# An antibody Fv against a Nitrospinota GIY-YIG domain-containing protein

An arginine projects from the last helix of the target, a GIY-YIG domain-containing protein from a Nitrospinota bacterium. It offers a binder both a charged tip and a long stem to pack against.

Target sequence: MTDSGLYAIVLSLSRPKRVKVGKRGVSDFEKGTYIYIGSGRRNLSKRIARHKRSEKTFRWHIDYFRNHCRWVGALVYTDIVDECELAMRIEKAISGARHHKRFGASDCRCKGHLVFTGVTAEAAMRMIEYKI

Starting Fv: VH: EVQLVESGGGLVKPGGSLKLSCTASGFTFSKFHMSWVRQTPEKRLEWVAFIQNFNINKYYPDTVKGRFTISRDNAENTLYLQMSSLKSEDTAIYYCARVKKLQLDYWGLGTTLTVSS VL: DIQMTQSPSSLSASLGGRVTITCKASQDVLNFLAWYQHKPGKGPRLLIHYARKLHPGIPSRFSGSGSGRDYSFSISNLEPEDVATYYCLQEYKGYSFGAGTKLELK

Predicted structure:
């Protein structure tokens, strides 16, 4: 293992929030469960650890949203190489939606890499683990 | 063929510490989550610890939280359970189990821990 | 913690017969429930997952049903190799096993 792969970060938002997300501007986030999909090459573990930390220099869309949420967990995938494929499969597995179009999708053309669901974070994580 | 071989069991006094190991073969270790489950002298099965395929998420029941630490070395295909502050009720056969899509689909034969004065 | 109440603790049945074992969870486990067979000297064997899905290689005479908090497991056309202890397991929040059901043949 070369510390490389895709990840799915599971976050829980306990109340609705208005968040300024860098250059995207202010967005409204519903109470619920959010799954953020990303990747790492030779730094996967460090990147996941960075997302978990509250203190950091903000660089990505997710950084502006992360601290409003409870960290639930992360899942790692080494057999799936396409972030957009993983996002689509997760969306299907949890009957989710990608309300924040193009979130985290700077180098692809899919709907985005942030999936929302009203299902609890624990249930969502189990559905993802079982179906994917 | 999938194999999981536990080792490191033994006799320990209350309050003591012990580290269990589980060596995996026959599958790509880093693709699977892993778990420890124990069987008590009363023949009950009790989940003890869970670790995702990387050293990222670890889960424990309240009975061992703070006393037991699960870890893994994916380069060495080895799962660990570090146990401290051992109690007589920790006496059990400890099984290493592979997790696939939440399921404990392969188990080792176990290693015995006895905690006794 | 989710507690699993498994019934009965033991069963005696005839070859070719049918048995049913039940498990009740202390809260909804959303079908994240499995059934295991355990024979002395071996690790437990997965039979049923996601409440009702047969694990590959397991005969169709094993079946599972239920939802929410209430789950059932059945063996039909009992064979001598079915003598074992059977456990339910919830997989929704950590893992919690039922106390087991020992199956014997008459």
């Amino acid at each position: 293992m070369t510390d490389s792969g895709l990840y799915a970060i599971v976050l829980s938002l306990s109340r609705p929030k208005r968040v300024k997300v860098g250059k995207r501007g202010v967005s409204d986030f519903e109470k619920g469960t959010y799954i953020y999909i990303g990747s790492g090459r030779r730094n996967l573990s460090k990147r996941i650890a960075r997302h978990k930390r509250s203190e950091k220099t903000f660089r990505w869309h997710i950084d502006y949203f992360r601290n409003h949420c409870r960290w639930v967990g992360a899942l790692v995938y080494t057999d799936i190489v396409d972030e957009c494929e993983l996002a689509m499969r997760i969306e299907k597995a949890i009957s989710g939606a990608r309300h924040h179009k193009r979130f985290g999708a700077s180098d692809c053309r899919c709907k985005g890499h942030l999936v929302f669901t009203g299902v609890t974070a624990e249930a969502a994580m189990r559905m993802i683990e079982y179906k994917i | 063929e999938v194999q999981l071989v536990e080792s490191g069991g033994g006799l320990v006094k209350p309050g003591g510490s012990l580290k269990l190991s589980c060596t995996a073969s026959g599958f790509t270790f880093s693709k699977f989550h892993m778990s420890w489950v124990r069987q008590t002298p009363e023949k009950r099965l009790e989940w003890v610890a869970f670790i995702q395929n990387f050293n990222i998420n670890k889960y424990y029941p309240d009975t061992v939280k703070g006393r037991f630490t699960i870890s893994r070395d994916n380069a060495e295909n080895t799962l660990y359970l570090q146990m401290s502050s051992l109690k007589s009720e920790d006496t059990a056969i400890y099984y290493c189990a592979r997790v696939k899509k939440l399921q404990l689909d392969y188990w080792g034969l176990g290693t015995t821990l006895t905690v006794s004065s | 913690d989710i507690q699993m109440t498994q019934s009965p603790s033991s069963l005696s049945a005839s070859l070719g017969g049918r048995v049913t074992i039940t498990c009740k969870a202390s809260q909804d486990v959303l079908n994240f429930l499995a059934w295991y067979q355990h024979k002395p000297g071996k690790g437990p064997r997965l039979l049923i997952h996601y409440a009702r899905k047969l694990h590959p290689g397991i005969p169709s005479r094993f079946s599972g049903s239920g939802s929410g908090r209430d789950y059932s497991f059945s063996i039909s056309n009992l064979e001598p190799e079915d003598v074992a202890t059977y456990y339910c397991l919830q997989e929704y929040k950590g893992y919690s096993f039922g106390a087991g059901t020992k199956l014997e043949l008459k």

Numbering is sequential along each chain, and binder residues are marked heavy or light. Nothing was measured; all structures and outcomes were computed.

Initially, light F32, light Y92 and heavy L102 surrounded target R126, while light F32, light Y50 and heavy K101 met target Y130. Heavy CDR-H2 lay against target L44, I48, A74 and V76. Each trial modified the best design so far, called the parent sequence.

## Heavy K31->N + light F32->W + light Y92->F

This combination was a large predicted loss for binding. It removed a salt bridge to target D79 and altered both rings beside target R126. No reliable complex emerged, leaving the cause unresolved.

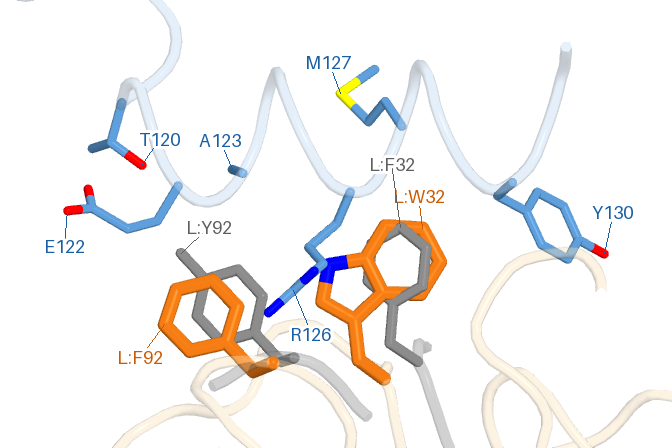
Light F32->W + light Y92->F near target R126 and Y130, with old side chains gray, new ones orange and target residues blue. Here and below, any dashes link polar atoms that lie close in one sampled model; the text goes by what most predictions agree on, which may be fewer bonds.

## Heavy L102->R + light Y50->F + light Y92->W

Judged against the parent sequence, this variant's modelled hold was looser. Both new rings preserved their predecessors' contacts. Heavy R102, however, brought a positive charge close to target R126, making repulsion a plausible cause.

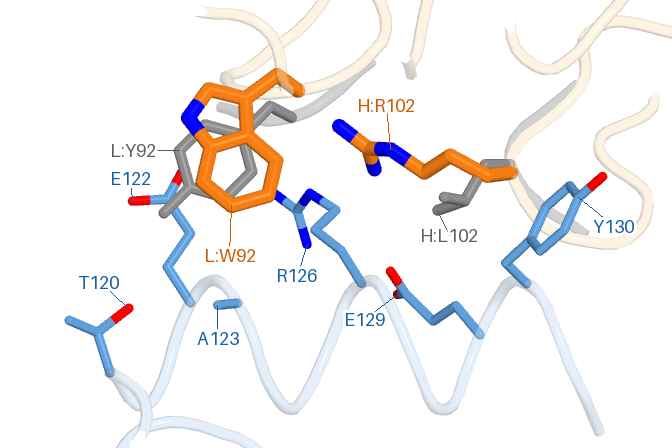
Light Y92->W + heavy L102->R beside target A123, R126 and E129.

## Heavy I56->W + heavy K101->W

These mutations rendered the binder far less sticky in the prediction. The original side chains had rested on target I48 and Y130, respectively. Tryptophan may have been too bulky at either site, but the variant could not be placed with confidence.

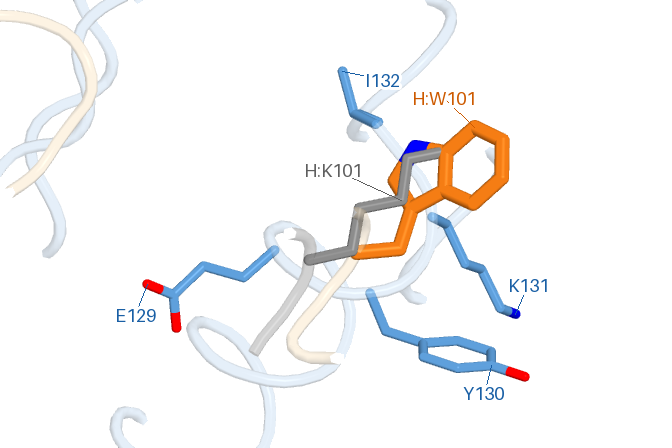
Heavy K101->W near target Y130, K131 and I132.

## Heavy F54->I + light Y92->R

With these in place, the binder was predicted to fall far short of the parent sequence. Heavy I54 kept target V76 but lost L44, and light R92 only grazed the helix. Light E91 took over the backbone hydrogen bond to target R126 and heavy I56 reached target S45, apparently too little to replace the aromatic packing.

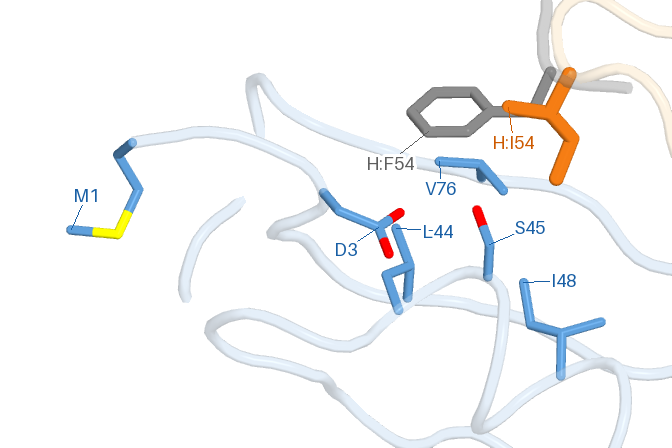
Heavy F54->I near target L44 and V76.

## Heavy S30->E + heavy L102->W + light F32->Y

The computed verdict on this set was a large loss. Heavy S30 had merely brushed target M1, whereas the other two positions had pressed against target R126. Enlarging both may have crowded it, though no dependable structure showed this.

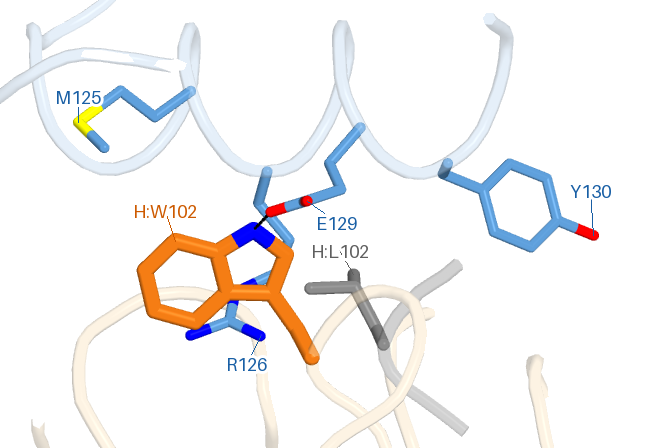
Heavy L102->W beside target R126, E129 and Y130.

## Heavy F54->L + light Y92->D

This variant was expected to bind far more weakly than the parent sequence, and its placement was uncertain. It gave up rings that had covered target L44 and V76, and A123 and R126. A negative charge that might have paired with the arginine did not rescue it.

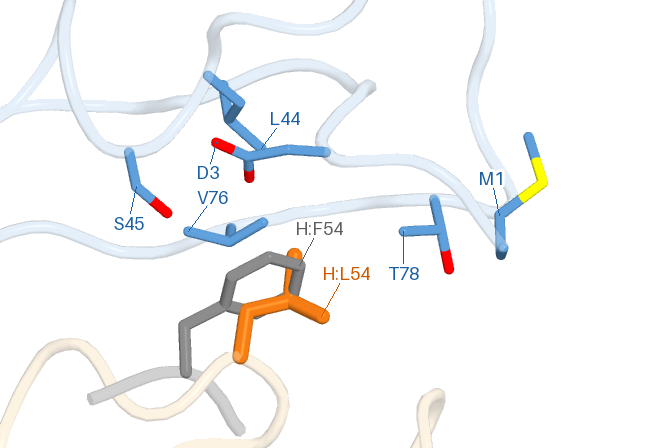
Heavy F54->L near target L44, V76 and T78.

## Heavy Y59->N + light E91->L

This pair was a predicted gain for binding and was carried forward. Heavy position 59 lost its faint contact with target V72 and M125, while light position 91 still only skimmed target R126. Heavy N57 also lost its hydrogen bond to the target A74 backbone. These contacts did not explain the gain.

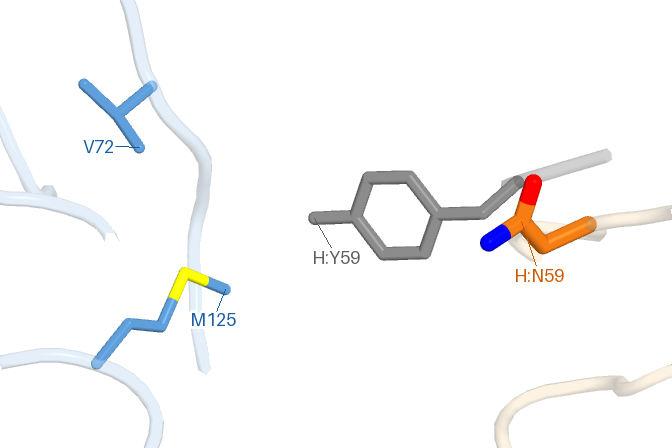
Heavy Y59->N near target V72 and M125.

## Heavy K101->R + light Y92->F

Against the new parent sequence, the modelled hold was neither firmer nor looser, and neither mutation was kept. Heavy R101 still lay on target Y130. Light F92 retained the packing and backbone hydrogen bond at target R126 and added E122, suggesting that the tyrosine hydroxyl was dispensable.

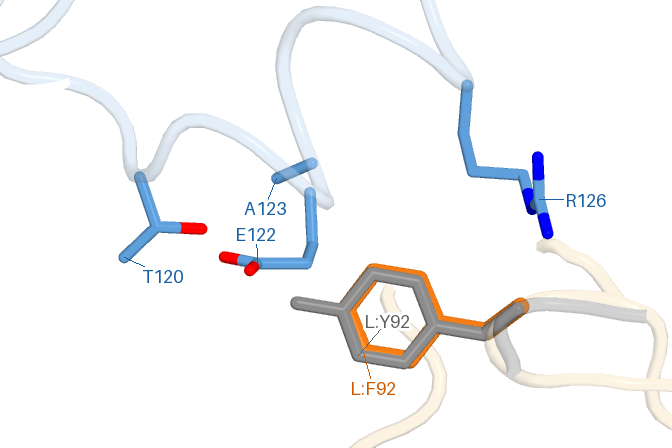
Light Y92->F beside target E122, A123 and R126.

## Heavy L102->M + light Y50->I

These mutations made the modelled binder less sticky toward the target. Heavy M102 still met target R126 and E129, and light I50 still met target Y130, but light F32 lost its contact with Y130. That tyrosine may prefer flat aromatic neighbours.

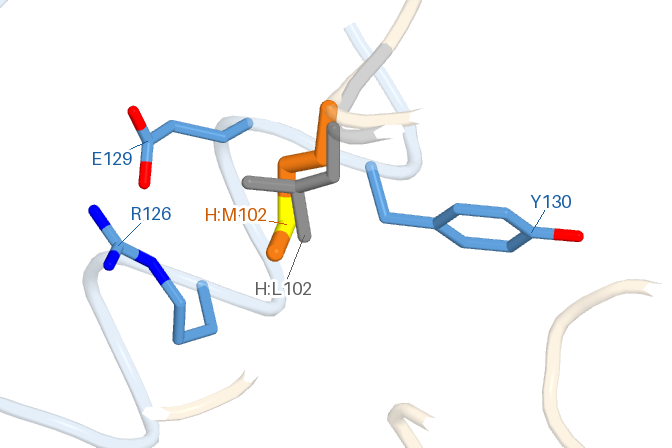
Heavy L102->M beside target R126, E129 and Y130.

## Light F32->L + light Y92->R

With this pair, the binder underperformed the parent sequence in the prediction. Light L32 kept target Y130 but lost R126 and M127, and light R92 retained only its backbone hydrogen bond to target R126. That bond seemingly could not substitute for ring packing.

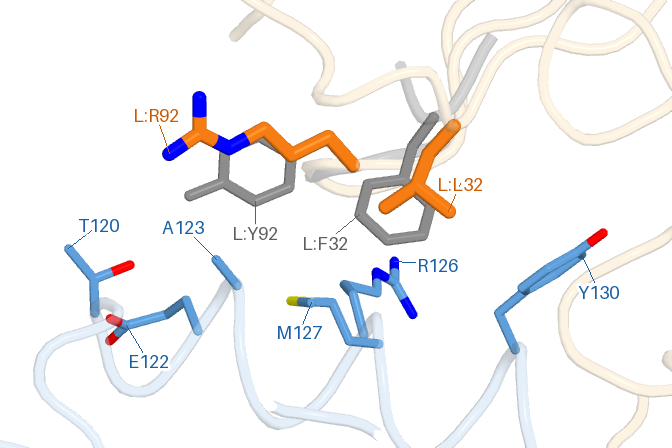
Light Y92->R + light F32->L near target R126, M127 and Y130.

## Heavy L102->F + light F32->I

Here the computed verdict was a loss. Heavy F102 added target Y130, but light I32 held only target R126. Despite new contacts with target T120 and E122, the D79 salt bridge, heavy K101's packing and light Y92's backbone hydrogen bond disappeared, suggesting that the whole interface had shifted.

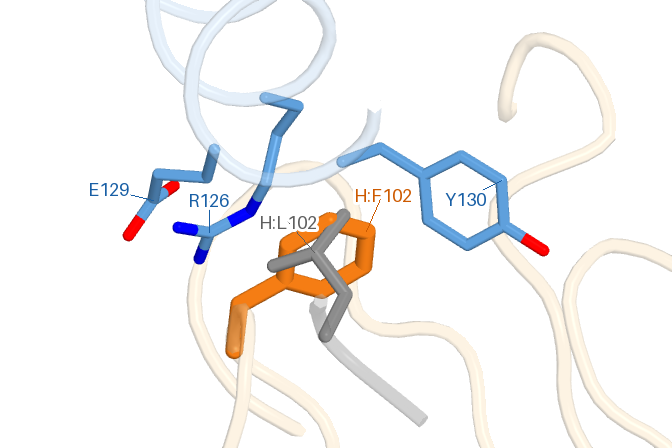
Heavy L102->F beside target R126, E129 and Y130.

## Heavy F32->H + heavy N57->E

This variant was predicted to bind more strongly and became the parent sequence. Neither position had been in steady contact with the target, and heavy H32 stayed clear. Heavy E57 formed a salt bridge with target K52 and a hydrogen bond with W71, making it the likelier contributor, although it was not tested alone.

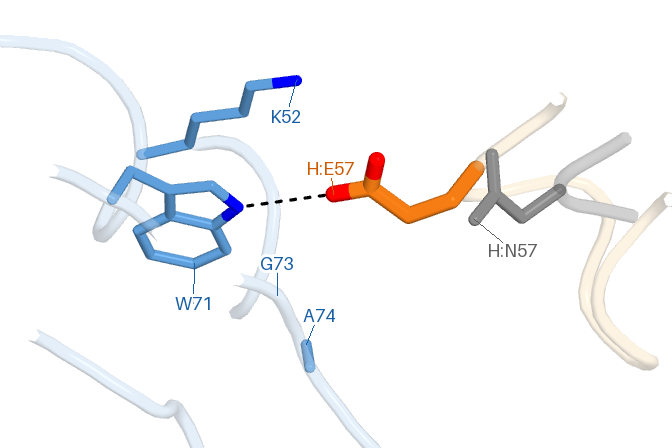
Heavy N57->E near target K52 and W71.

## Heavy F54->L + light F32->G

The pair was a large computed loss for binding and yielded no trustworthy complex. Heavy F54 had covered target V76 and T78, and light F32 had spanned target R126, M127 and Y130. Shrinking both probably stripped packing from two patches at once.

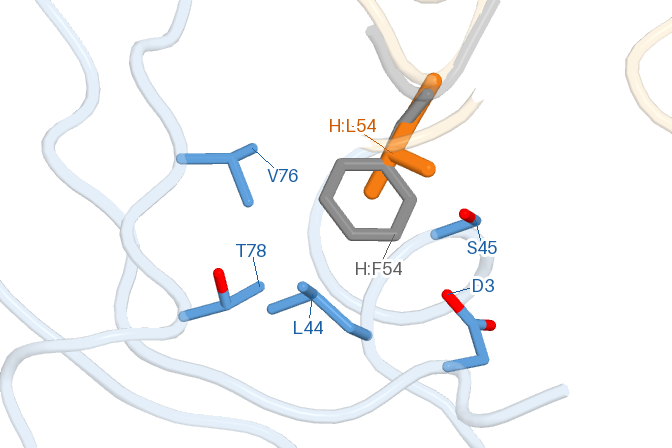
Heavy F54->L near target L44, V76 and T78.

## Heavy K31->S + heavy H33->N + heavy K101->R

Judged against the parent sequence, the predicted hold was firmer, and all three mutations were kept. Heavy S31 traded the salt bridge with target D79 for a hydrogen bond to T78, and heavy N33 gave up marginal contacts. Heavy R101 lay along target Y130, K131 and I132 and hydrogen-bonded to the K131 backbone, despite nearing the like charge of target R89. The same arginine had been part of a neutral pair earlier, so any benefit may have depended on its surroundings.

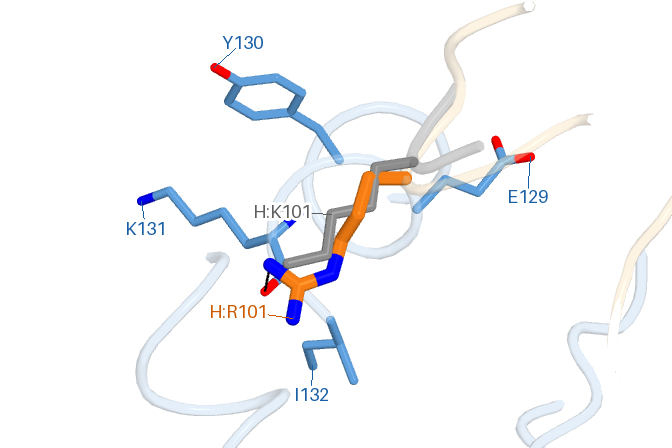
Heavy K101->R beside target Y130, K131 and I132.

## Light N31->K + light Y92->F

These mutations left the modelled binder about as sticky as before and were not retained. Light position 31 made no lasting contact either way, while light L30 gained target A123. Light F92 reproduced the tyrosine's contacts, again suggesting that the ring mattered more than its hydroxyl.

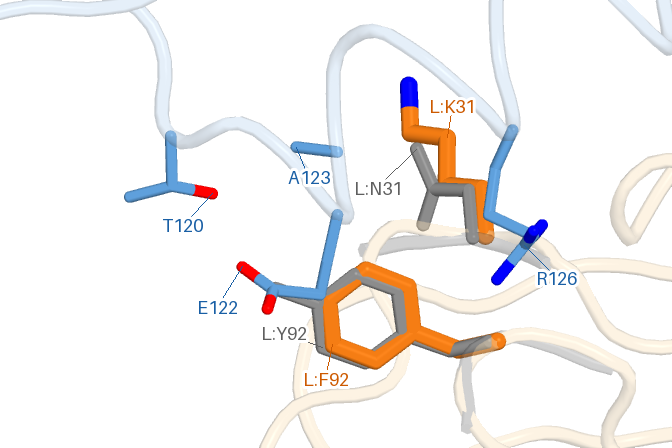
Light Y92->F + light N31->K with target E122, A123 and R126.

## Light L30->M + light F32->D

With these in place, predicted binding fell far below that of the parent sequence, and no convincing arrangement emerged. Light L30 had scarcely reached target A123, whereas light F32 had lain on target R126 and M127. A short, charged aspartate probably suited that surface poorly.

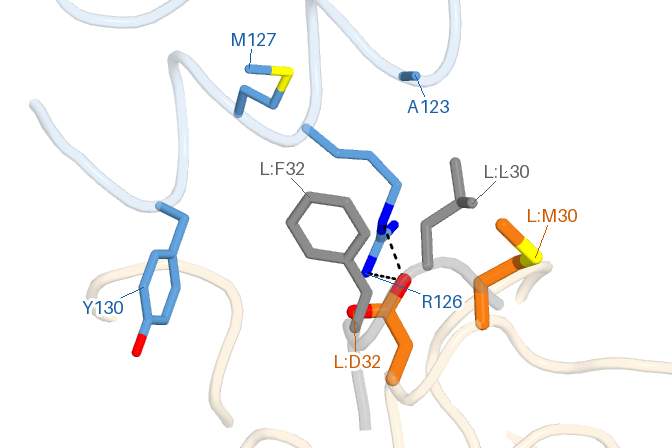
Light F32->D + light L30->M near target A123, R126 and M127.

## Heavy F54->D + heavy R101->Y

The computed verdict was a large loss, with no reliable binding geometry. Heavy F54 had contacted target D3, L44, V76 and T78, where aspartate would face nonpolar groups and another acid. Tyrosine may also have forfeited heavy R101's hydrogen bond to target K131.

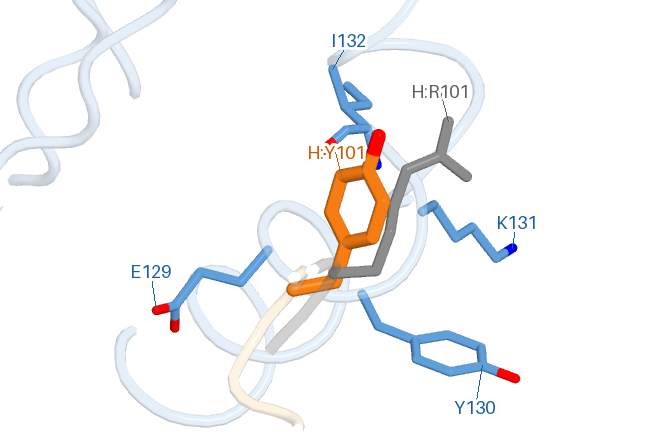
Heavy R101->Y, laid onto the earlier design's pose, near target Y130, K131 and I132.

## The resulting design

The best design combined heavy K31->S + F32->H + H33->N + N57->E + Y59->N + K101->R with light E91->L. It was predicted to bind far better than the starting Fv, through a confidently modelled interface.

Final Fv: VH: EVQLVESGGGLVKPGGSLKLSCTASGFTFSSHNMSWVRQTPEKRLEWVAFIQNFNIEKNYPDTVKGRFTISRDNAENTLYLQMSSLKSEDTAIYYCARVKRLQLDYWGLGTTLTVSS VL: DIQMTQSPSSLSASLGGRVTITCKASQDVLNFLAWYQHKPGKGPRLLIHYARKLHPGIPSRFSGSGSGRDYSFSISNLEPEDVATYYCLQLYKGYSFGAGTKLELK

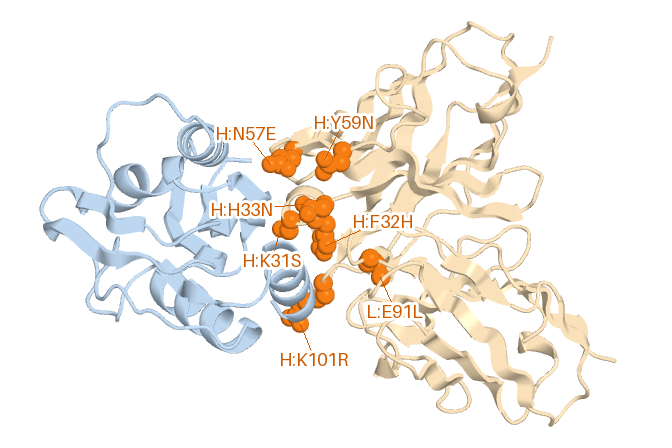
The final complex, with the target pale blue, the binder pale orange and mutated side chains as orange spheres.

## What this target wants

The predictions favored uncharged packing around target R126: phenylalanine at light 32, tyrosine or phenylalanine at light 92, and leucine at heavy 102. Target Y130 was met by the rings of light Y50 and light H49 and by heavy R101, whose long side chain reached the target's final residues.

On the second patch, they favored heavy F54 and I56 over target L44, I48 and V76, flanked by hydrogen bonds from heavy Q52 to the target A74 backbone and from heavy S31 to target T78. Glutamate at heavy 57 accompanied a gain, although its salt bridge was not among the final contacts.

They disfavored variants that removed the rings at heavy 54 or light 32, 50 or 92, put a positive charge beside target R126, or introduced tryptophan into the interface. Because mutations always came in groups, these preferences remain inferences. Every predicted gain left those four rings intact and changed residues around them.